Side-chain changes in a nanobody against an EndoU domain-containing protein

The target is an EndoU domain-containing protein from the Terrabacteria group, or possibly one domain of it: MLDKKGMEHILTRHHPNYWDGSVKKTQSFFDSSMSVDDVQSAIGQVMRQNRDTLVQRGSQGMYQIRGNVNGVDYVLGMNRGRVGQFYPESP

The starting binder is a 117-residue nanobody: QLQLVESGGGLVQAGGSMRLSCAASGFTSNYLVGWHRQAPGKQRELVAKIYDEGTGYDDSVKGRFTISRDNTKNTVYLQMNSLKVEDTAVYYCAAVYVTTPNEPLYWGQGTQVTVSS

A model of the two together, with the target as the first chain:
Amino acid sequence: MLDKKGMEHILTRHHPNYWDGSVKKTQSFFDSSMSVDDVQSAIGQVMRQNRDTLVQRGSQGMYQIRGNVNGVDYVLGMNRGRVGQFYPESP
Amino acid sequence: QLQLVESGGGLVQAGGSMRLSCAASGFTSNYLVGWHRQAPGKQRELVAKIYDEGTGYDDSVKGRFTISRDNTKNTVYLQMNSLKVEDTAVYYCAAVYVTTPNEPLYWGQGTQVTVSS
């Protein structure tokens, strides 16, 4: 489940236009041309690429899934059935 | 070597203006620059950012601070107007490449801004 707060968290950490100055050891940003809808679509595509894992794990625990959207690899973090992380990953 | 050097800080009276510069040596493509500040006893906070043509500001500085970039000098500026005592802080520029994942955030050494009443 991706809600408004989860989406805001993802954008303020990983979208160059929405970055709130959050500091980590390394930073991973979406292409700045991606709209909010594009990010949401990419999340949906990664989830569809991992349907079996999502069914098996359901709303239990914290885990990550990975997918490729338009040639870019992404990490999507699940926490008790909610989407909490989404960012591009190095090939 | 990638390096950020801030300059332009100093002492200024409340209501005054000051311009900070961040010279970005070695950065050669699109990168995001943020001006952060850290007041005594407080956490470092982002006050302004620039990437490409987009800018953003913390609400506490909107309308008073303007971030801009001169790509011919590889330098980012923070114009600070209508300065207040609460703007007193060490100001740091930070930069990160946004086109590849897992990029480090680079920091300058900081420049002190002191606003007296």

The site consists mainly of target loops, spanning P16 to S32 and P88 to S90. Initially, the binder's CDR1, CDR2 and framework gather around target P16 and W19, while CDR3 lies along Q27 to F29 and reaches P88 to S90. Numbering is sequential along each chain and follows no antibody scheme.

Every binding verdict, like every structure, is computed rather than measured. Each step changes the best design so far, called the reference, and is compared with it.

Step 1. V96T appears to impair predicted binding. This CDR3 valine rests against target Q27 and F29, and the variant cannot be placed reliably. Threonine has nearly the same shape, which suggests that a hydroxyl is unwelcome beside the aromatic ring.

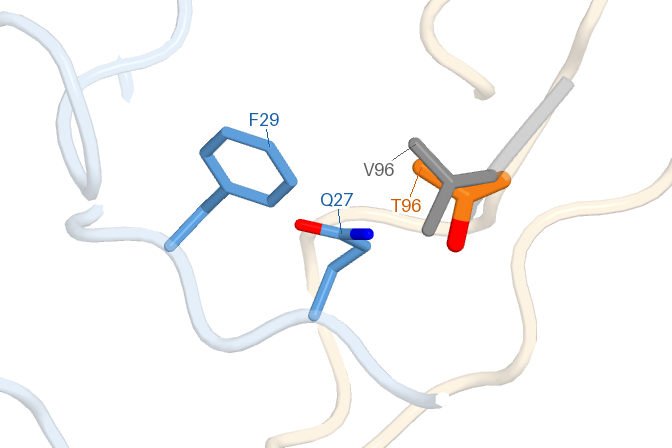
V96T beside target Q27 and F29, with the old side chain gray, the new one orange and target residues blue. Only one of the repeated predictions is pictured each time, with dashes for its possible hydrogen bonds; the text counts only contacts that most of the models share.

Step 2. For V98A, the computed verdict is unfavorable. Valine at this CDR3 position bridges target P16 and F29. The alanine variant has no dependable bound model, but its lone methyl probably covers too little of these nonpolar rings.

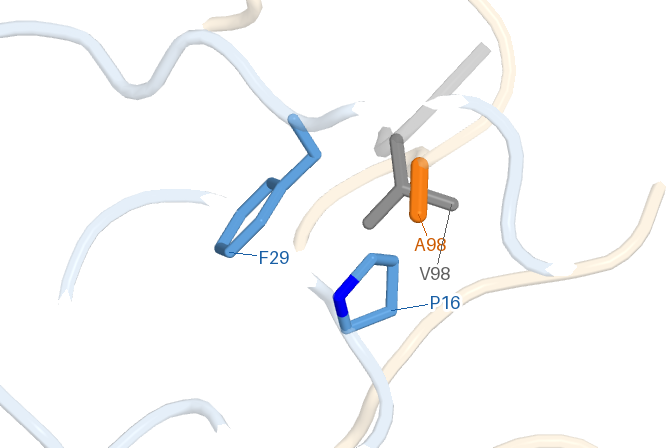
V98A with target P16 and F29.

Step 3. The binder with G54S is a stronger predicted hit than the reference, and replaces it. The CDR2 glycine has no persistent partner, whereas serine grazes target N17. Binder L32 also shifts from target P16 to F29. These small differences do not clearly explain the gain.

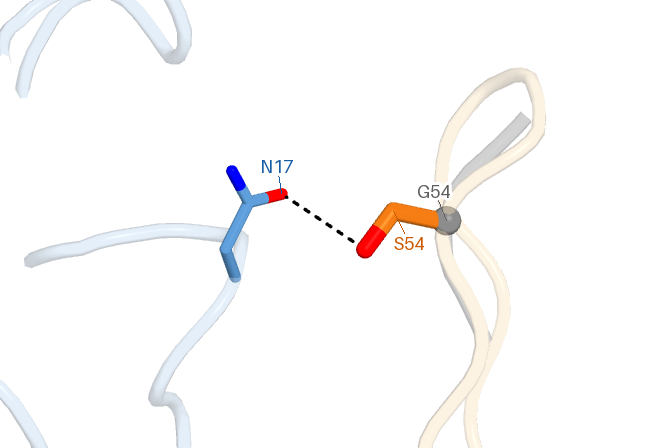
G54S near target N17.

Step 4. P101F appears to impair predicted binding severely. The CDR3 proline nestles against target P88, E89 and S90, and no convincing complex emerges with phenylalanine. The larger ring may not fit, or the loop may need proline's constrained backbone.

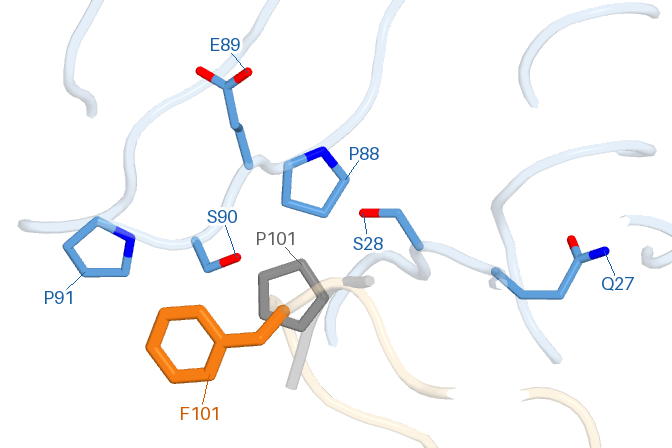
P101F with target Q27, S28 and P88 to P91.

Step 5. Looking at E103Q, the computed verdict is favorable, and the change is carried forward. Both residues form the same backbone hydrogen bond from CDR3 to target Q27, so the contacts offer no explanation. Removing the negative charge may help.

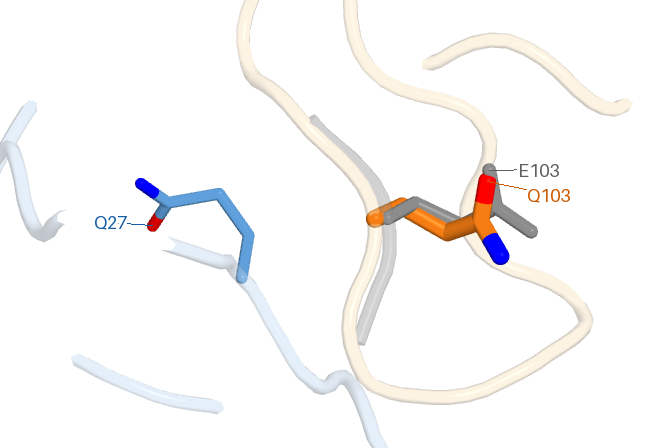
E103Q beside target Q27.

Step 6. With Y51F and V98W, the binder is predicted to be comparable to the reference, which stands. In CDR2, position 51 keeps target P16 but trades S32 for N17. Tryptophan reaches target P16, F29 and S32, where the reference's valine meets only F29. Losses elsewhere, including a hydrogen bond from binder S54 to target N17, may offset the wider coverage.

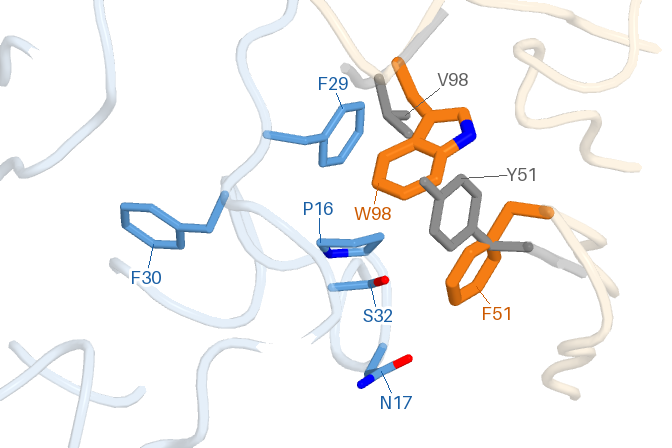
Y51F and V98W among target P16, N17, F29, F30 and S32.

Step 7. Y51V appears to leave predicted binding about the same, and is not kept. Valine retains target P16 and gives up S32, suggesting that tyrosine's ring and hydroxyl are dispensable while a nonpolar group meets the proline.

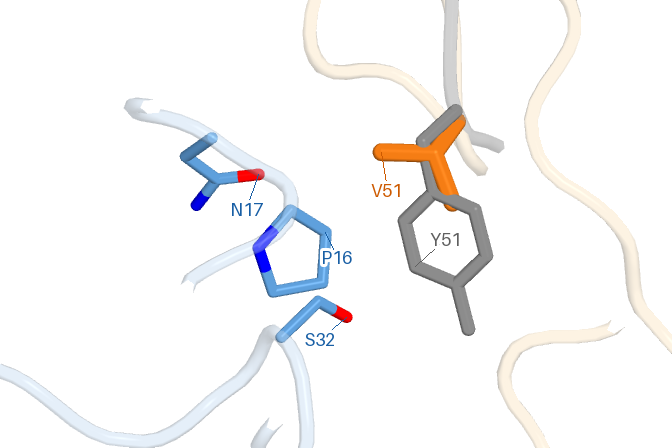
Y51V with target P16, N17 and S32.

Step 8. For K49F with Q103Y, the computed verdict is strongly unfavorable. In the reference, CDR2 K49 lies against target W19 and hydrogen-bonds to its backbone, while Q103 pairs with target Q27. Phenylalanine cannot make lysine's side-chain bond, but with two changes and no trustworthy placement, the cause is unresolved.

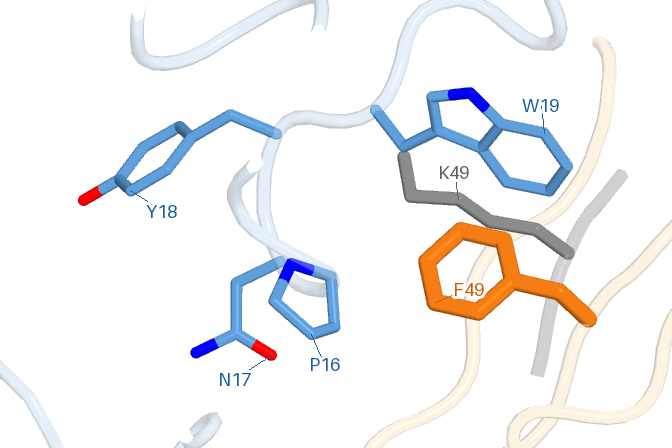
K49F alongside target P16 to W19.

Step 9. The binder with Y51N and N102Y is a far weaker predicted hit, with an uncertain bound arrangement. In CDR3, N102 hydrogen-bonds to target Q27 and S28 through its backbone, and to S28 through its side chain. Tyrosine may crowd this junction, while asparagine at 51 offers target P16 less nonpolar surface.

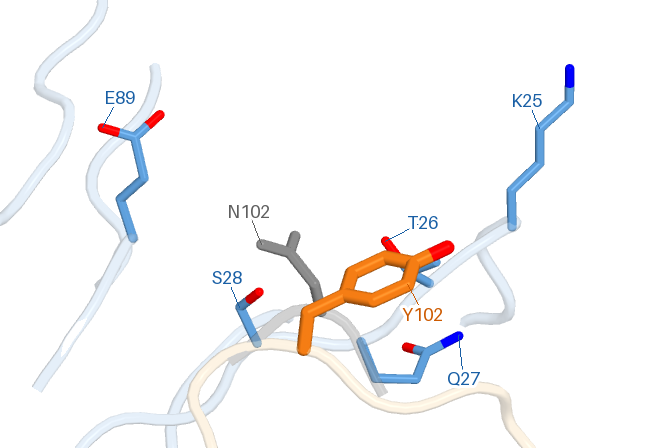
N102Y laid onto the earlier design's pose, with target K25 to S28 and E89.

Step 10. V96S appears to impair predicted binding greatly, leaving no reliable model of the complex. Serine is smaller and more polar than the valine that meets target Q27 and F29. Together with step 1, this suggests a need for nonpolar bulk here.

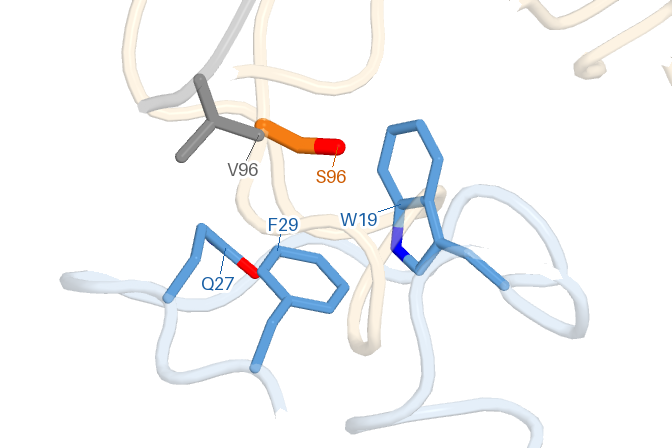
V96S laid onto the earlier design's pose, with target W19, Q27 and F29.

Step 11. Looking at Y51S with N102M, the computed verdict is strongly unfavorable, and the binder's placement is unclear. Serine offers little to replace tyrosine against target P16 and S32, and the longer methionine lacks the amide that bonds to target S28. Either change could be responsible.

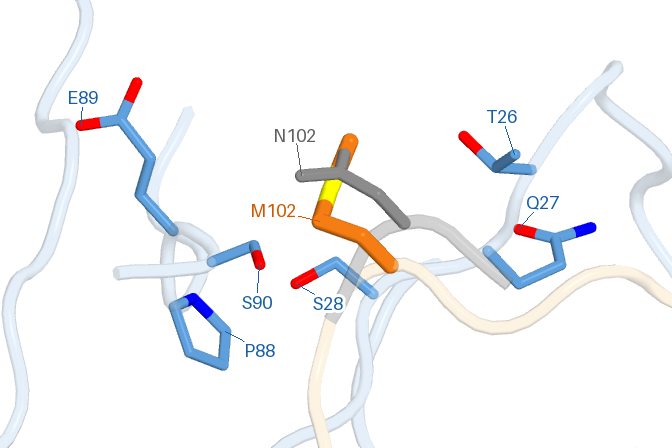
N102M with target T26 to S28 and P88 to S90.

Step 12. With G56Y and V98G, the binder is a much weaker predicted hit and finds no well-defined position. Removing the side chain that meets target F29 plausibly hurts, as shortening it does in step 2. CDR2 G56 has no lasting target contact, but the tyrosine added there may also interfere.

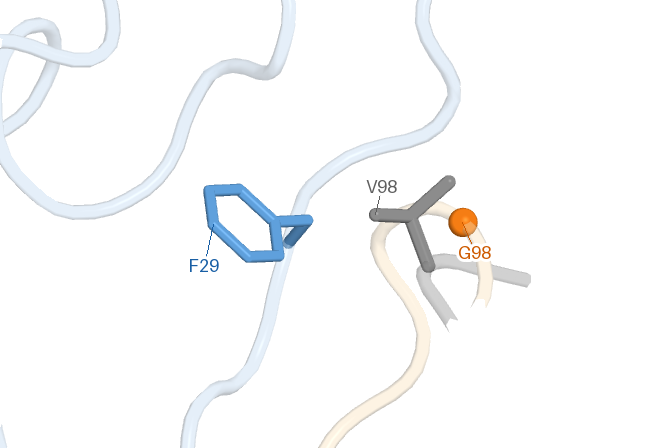
V98G laid onto the earlier design's pose, beside target F29.

Step 13. P101H with Q103G appears to impair predicted binding. Histidine hydrogen-bonds to the backbone of target S90 and P91 but loses proline's contacts with P88 and E89. Glycine preserves the backbone bond to target Q27. CDR3 seems to shift: binder T99 and T100 gain partners, while V96 loses its contact, and N102 its backbone bond, with target Q27.

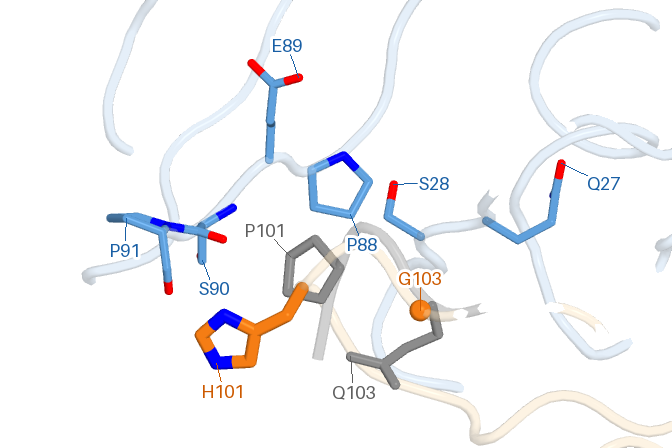
P101H and Q103G with target Q27, S28 and P88 to P91.

Step 14. For P101G with N102Y, the computed verdict is strongly unfavorable. Glycine only brushes the target where proline sits snugly, and tyrosine leans on target Y87 and E89 instead of bonding to Q27 and S28. New contacts from binder T99 and T100 apparently do not compensate.

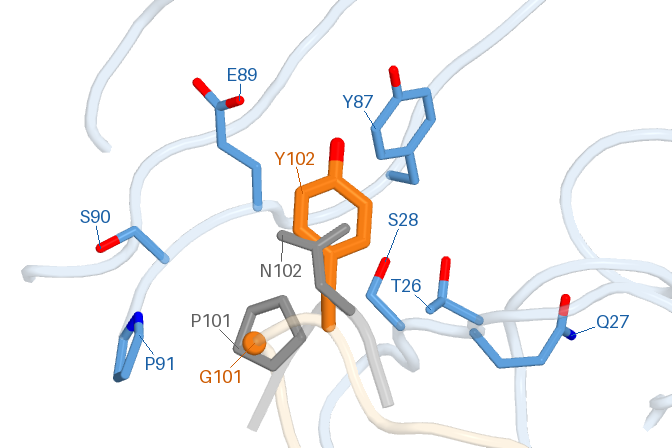
P101G and N102Y with target T26 to S28, Y87 and E89 to P91.

Step 15. The binder with Q103H is a far weaker predicted hit than the reference. Glutamine engages target Q27 only through its backbone, and the histidine variant cannot be positioned with confidence. The side chain seems to matter for reasons the contacts do not reveal.

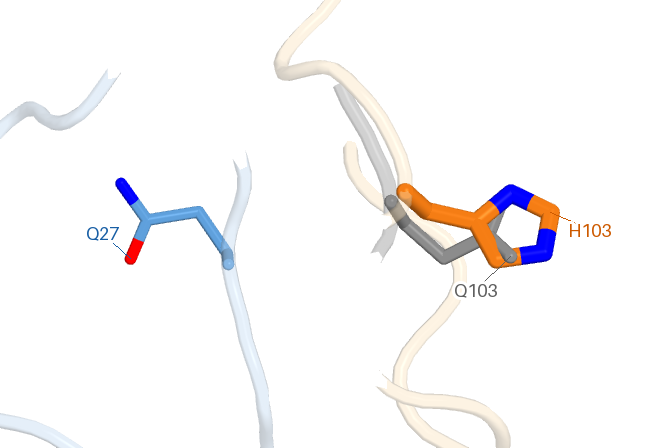
Q103H beside target Q27.

Step 16. Y51L with N102G appears to improve predicted binding, and both enter the reference. Leucine keeps target P16 but not S32. Glycine loses the side-chain bond to target S28 yet retains the backbone bonds to Q27 and S28, and the backbone of binder P101 gains a bond to target S90. Glycine may let the loop settle more closely, although neither change is tested alone.

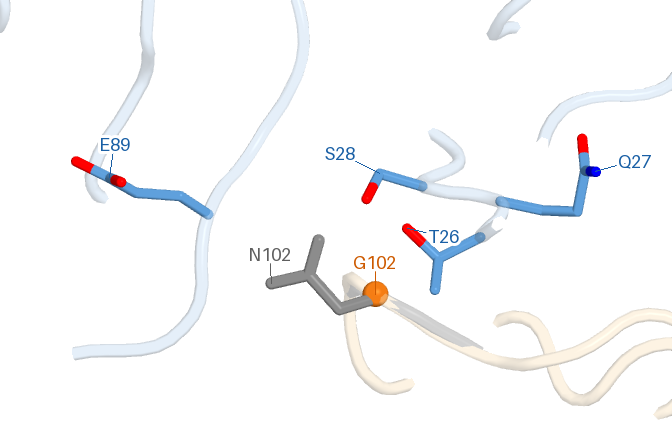
N102G with target T26 to S28 and E89.

Step 17. Looking at P101H alone, the computed verdict is unfavorable. Proline's close fit against target P88 to S90 and its backbone bond give way to glancing contacts. Binder T99 and T100 gain partners as in step 13, suggesting that replacing proline is enough to rearrange the loop.

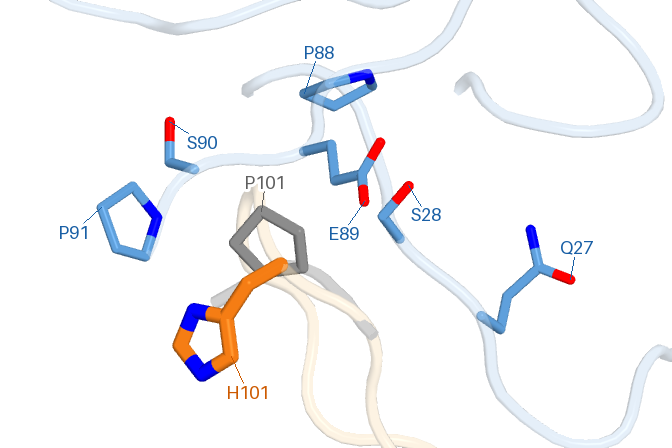
P101H with target Q27, S28 and P88 to P91.

Step 18. The binder with G102D is a comparable predicted hit, so glycine stays. Aspartate keeps the backbone bonds and adds side-chain bonds to target T26, S28 and S90, while binder P101 loses its bond to S90. That loss, or the cost of stripping water from a carboxylate, may cancel the additions.

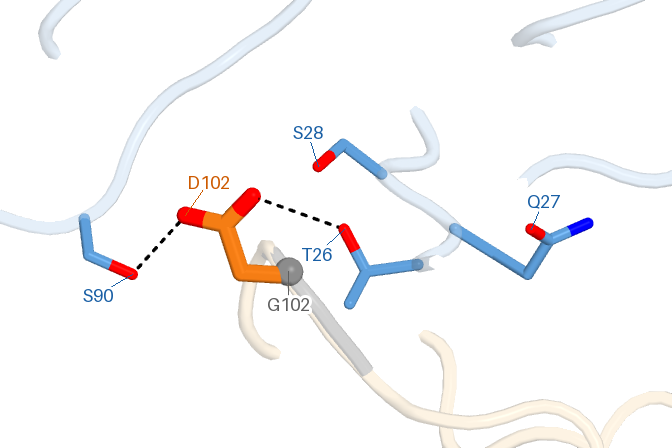
G102D with target T26 to S28 and S90.

The best design overall carries Y51L, G54S, N102G and E103Q: QLQLVESGGGLVQAGGSMRLSCAASGFTSNYLVGWHRQAPGKQRELVAKILDESTGYDDSVKGRFTISRDNTKNTVYLQMNSLKVEDTAVYYCAAVYVTTPGQPLYWGQGTQVTVSS

It ranks far above the start in predicted binding, and its interface is modelled with moderate confidence.

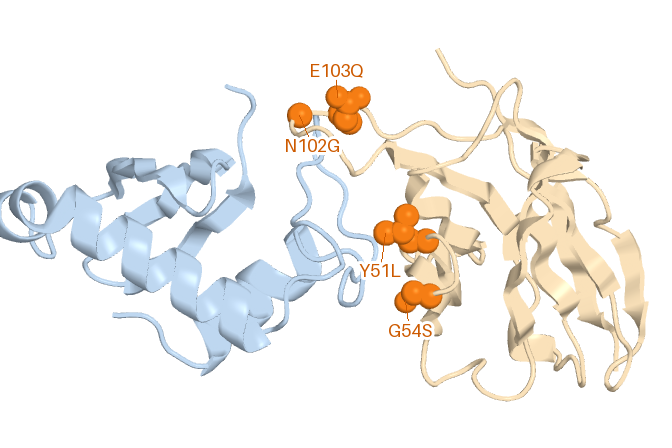
The final complex, with the target pale blue, the binder pale orange and side chains that differ from the start as orange spheres.

Against this target, the predictions favor a CDR3 that bonds to target Q27 and S28 through its backbone, supported by nonpolar side chains. Binder V96 and V98 cover target F29, and P101 fits against target P88 to S90. Position 102 suits glycine or a short hydrogen-bonding residue such as aspartate, and glutamine is preferred at 103. In CDR2, position 51 accepts nonpolar side chains of several sizes against target P16, and serine is favored over glycine at 54. Binder L32, L46 and K49 surround target W19, although none is tested alone.

The predictions argue against polar residues at 96, shrinking 98, replacing the proline at 101 and placing histidine at 103. Bulky residues at 102 also fare poorly, though only paired changes support this. Extra contacts do not by themselves improve predicted binding, particularly when they come with a displaced CDR3.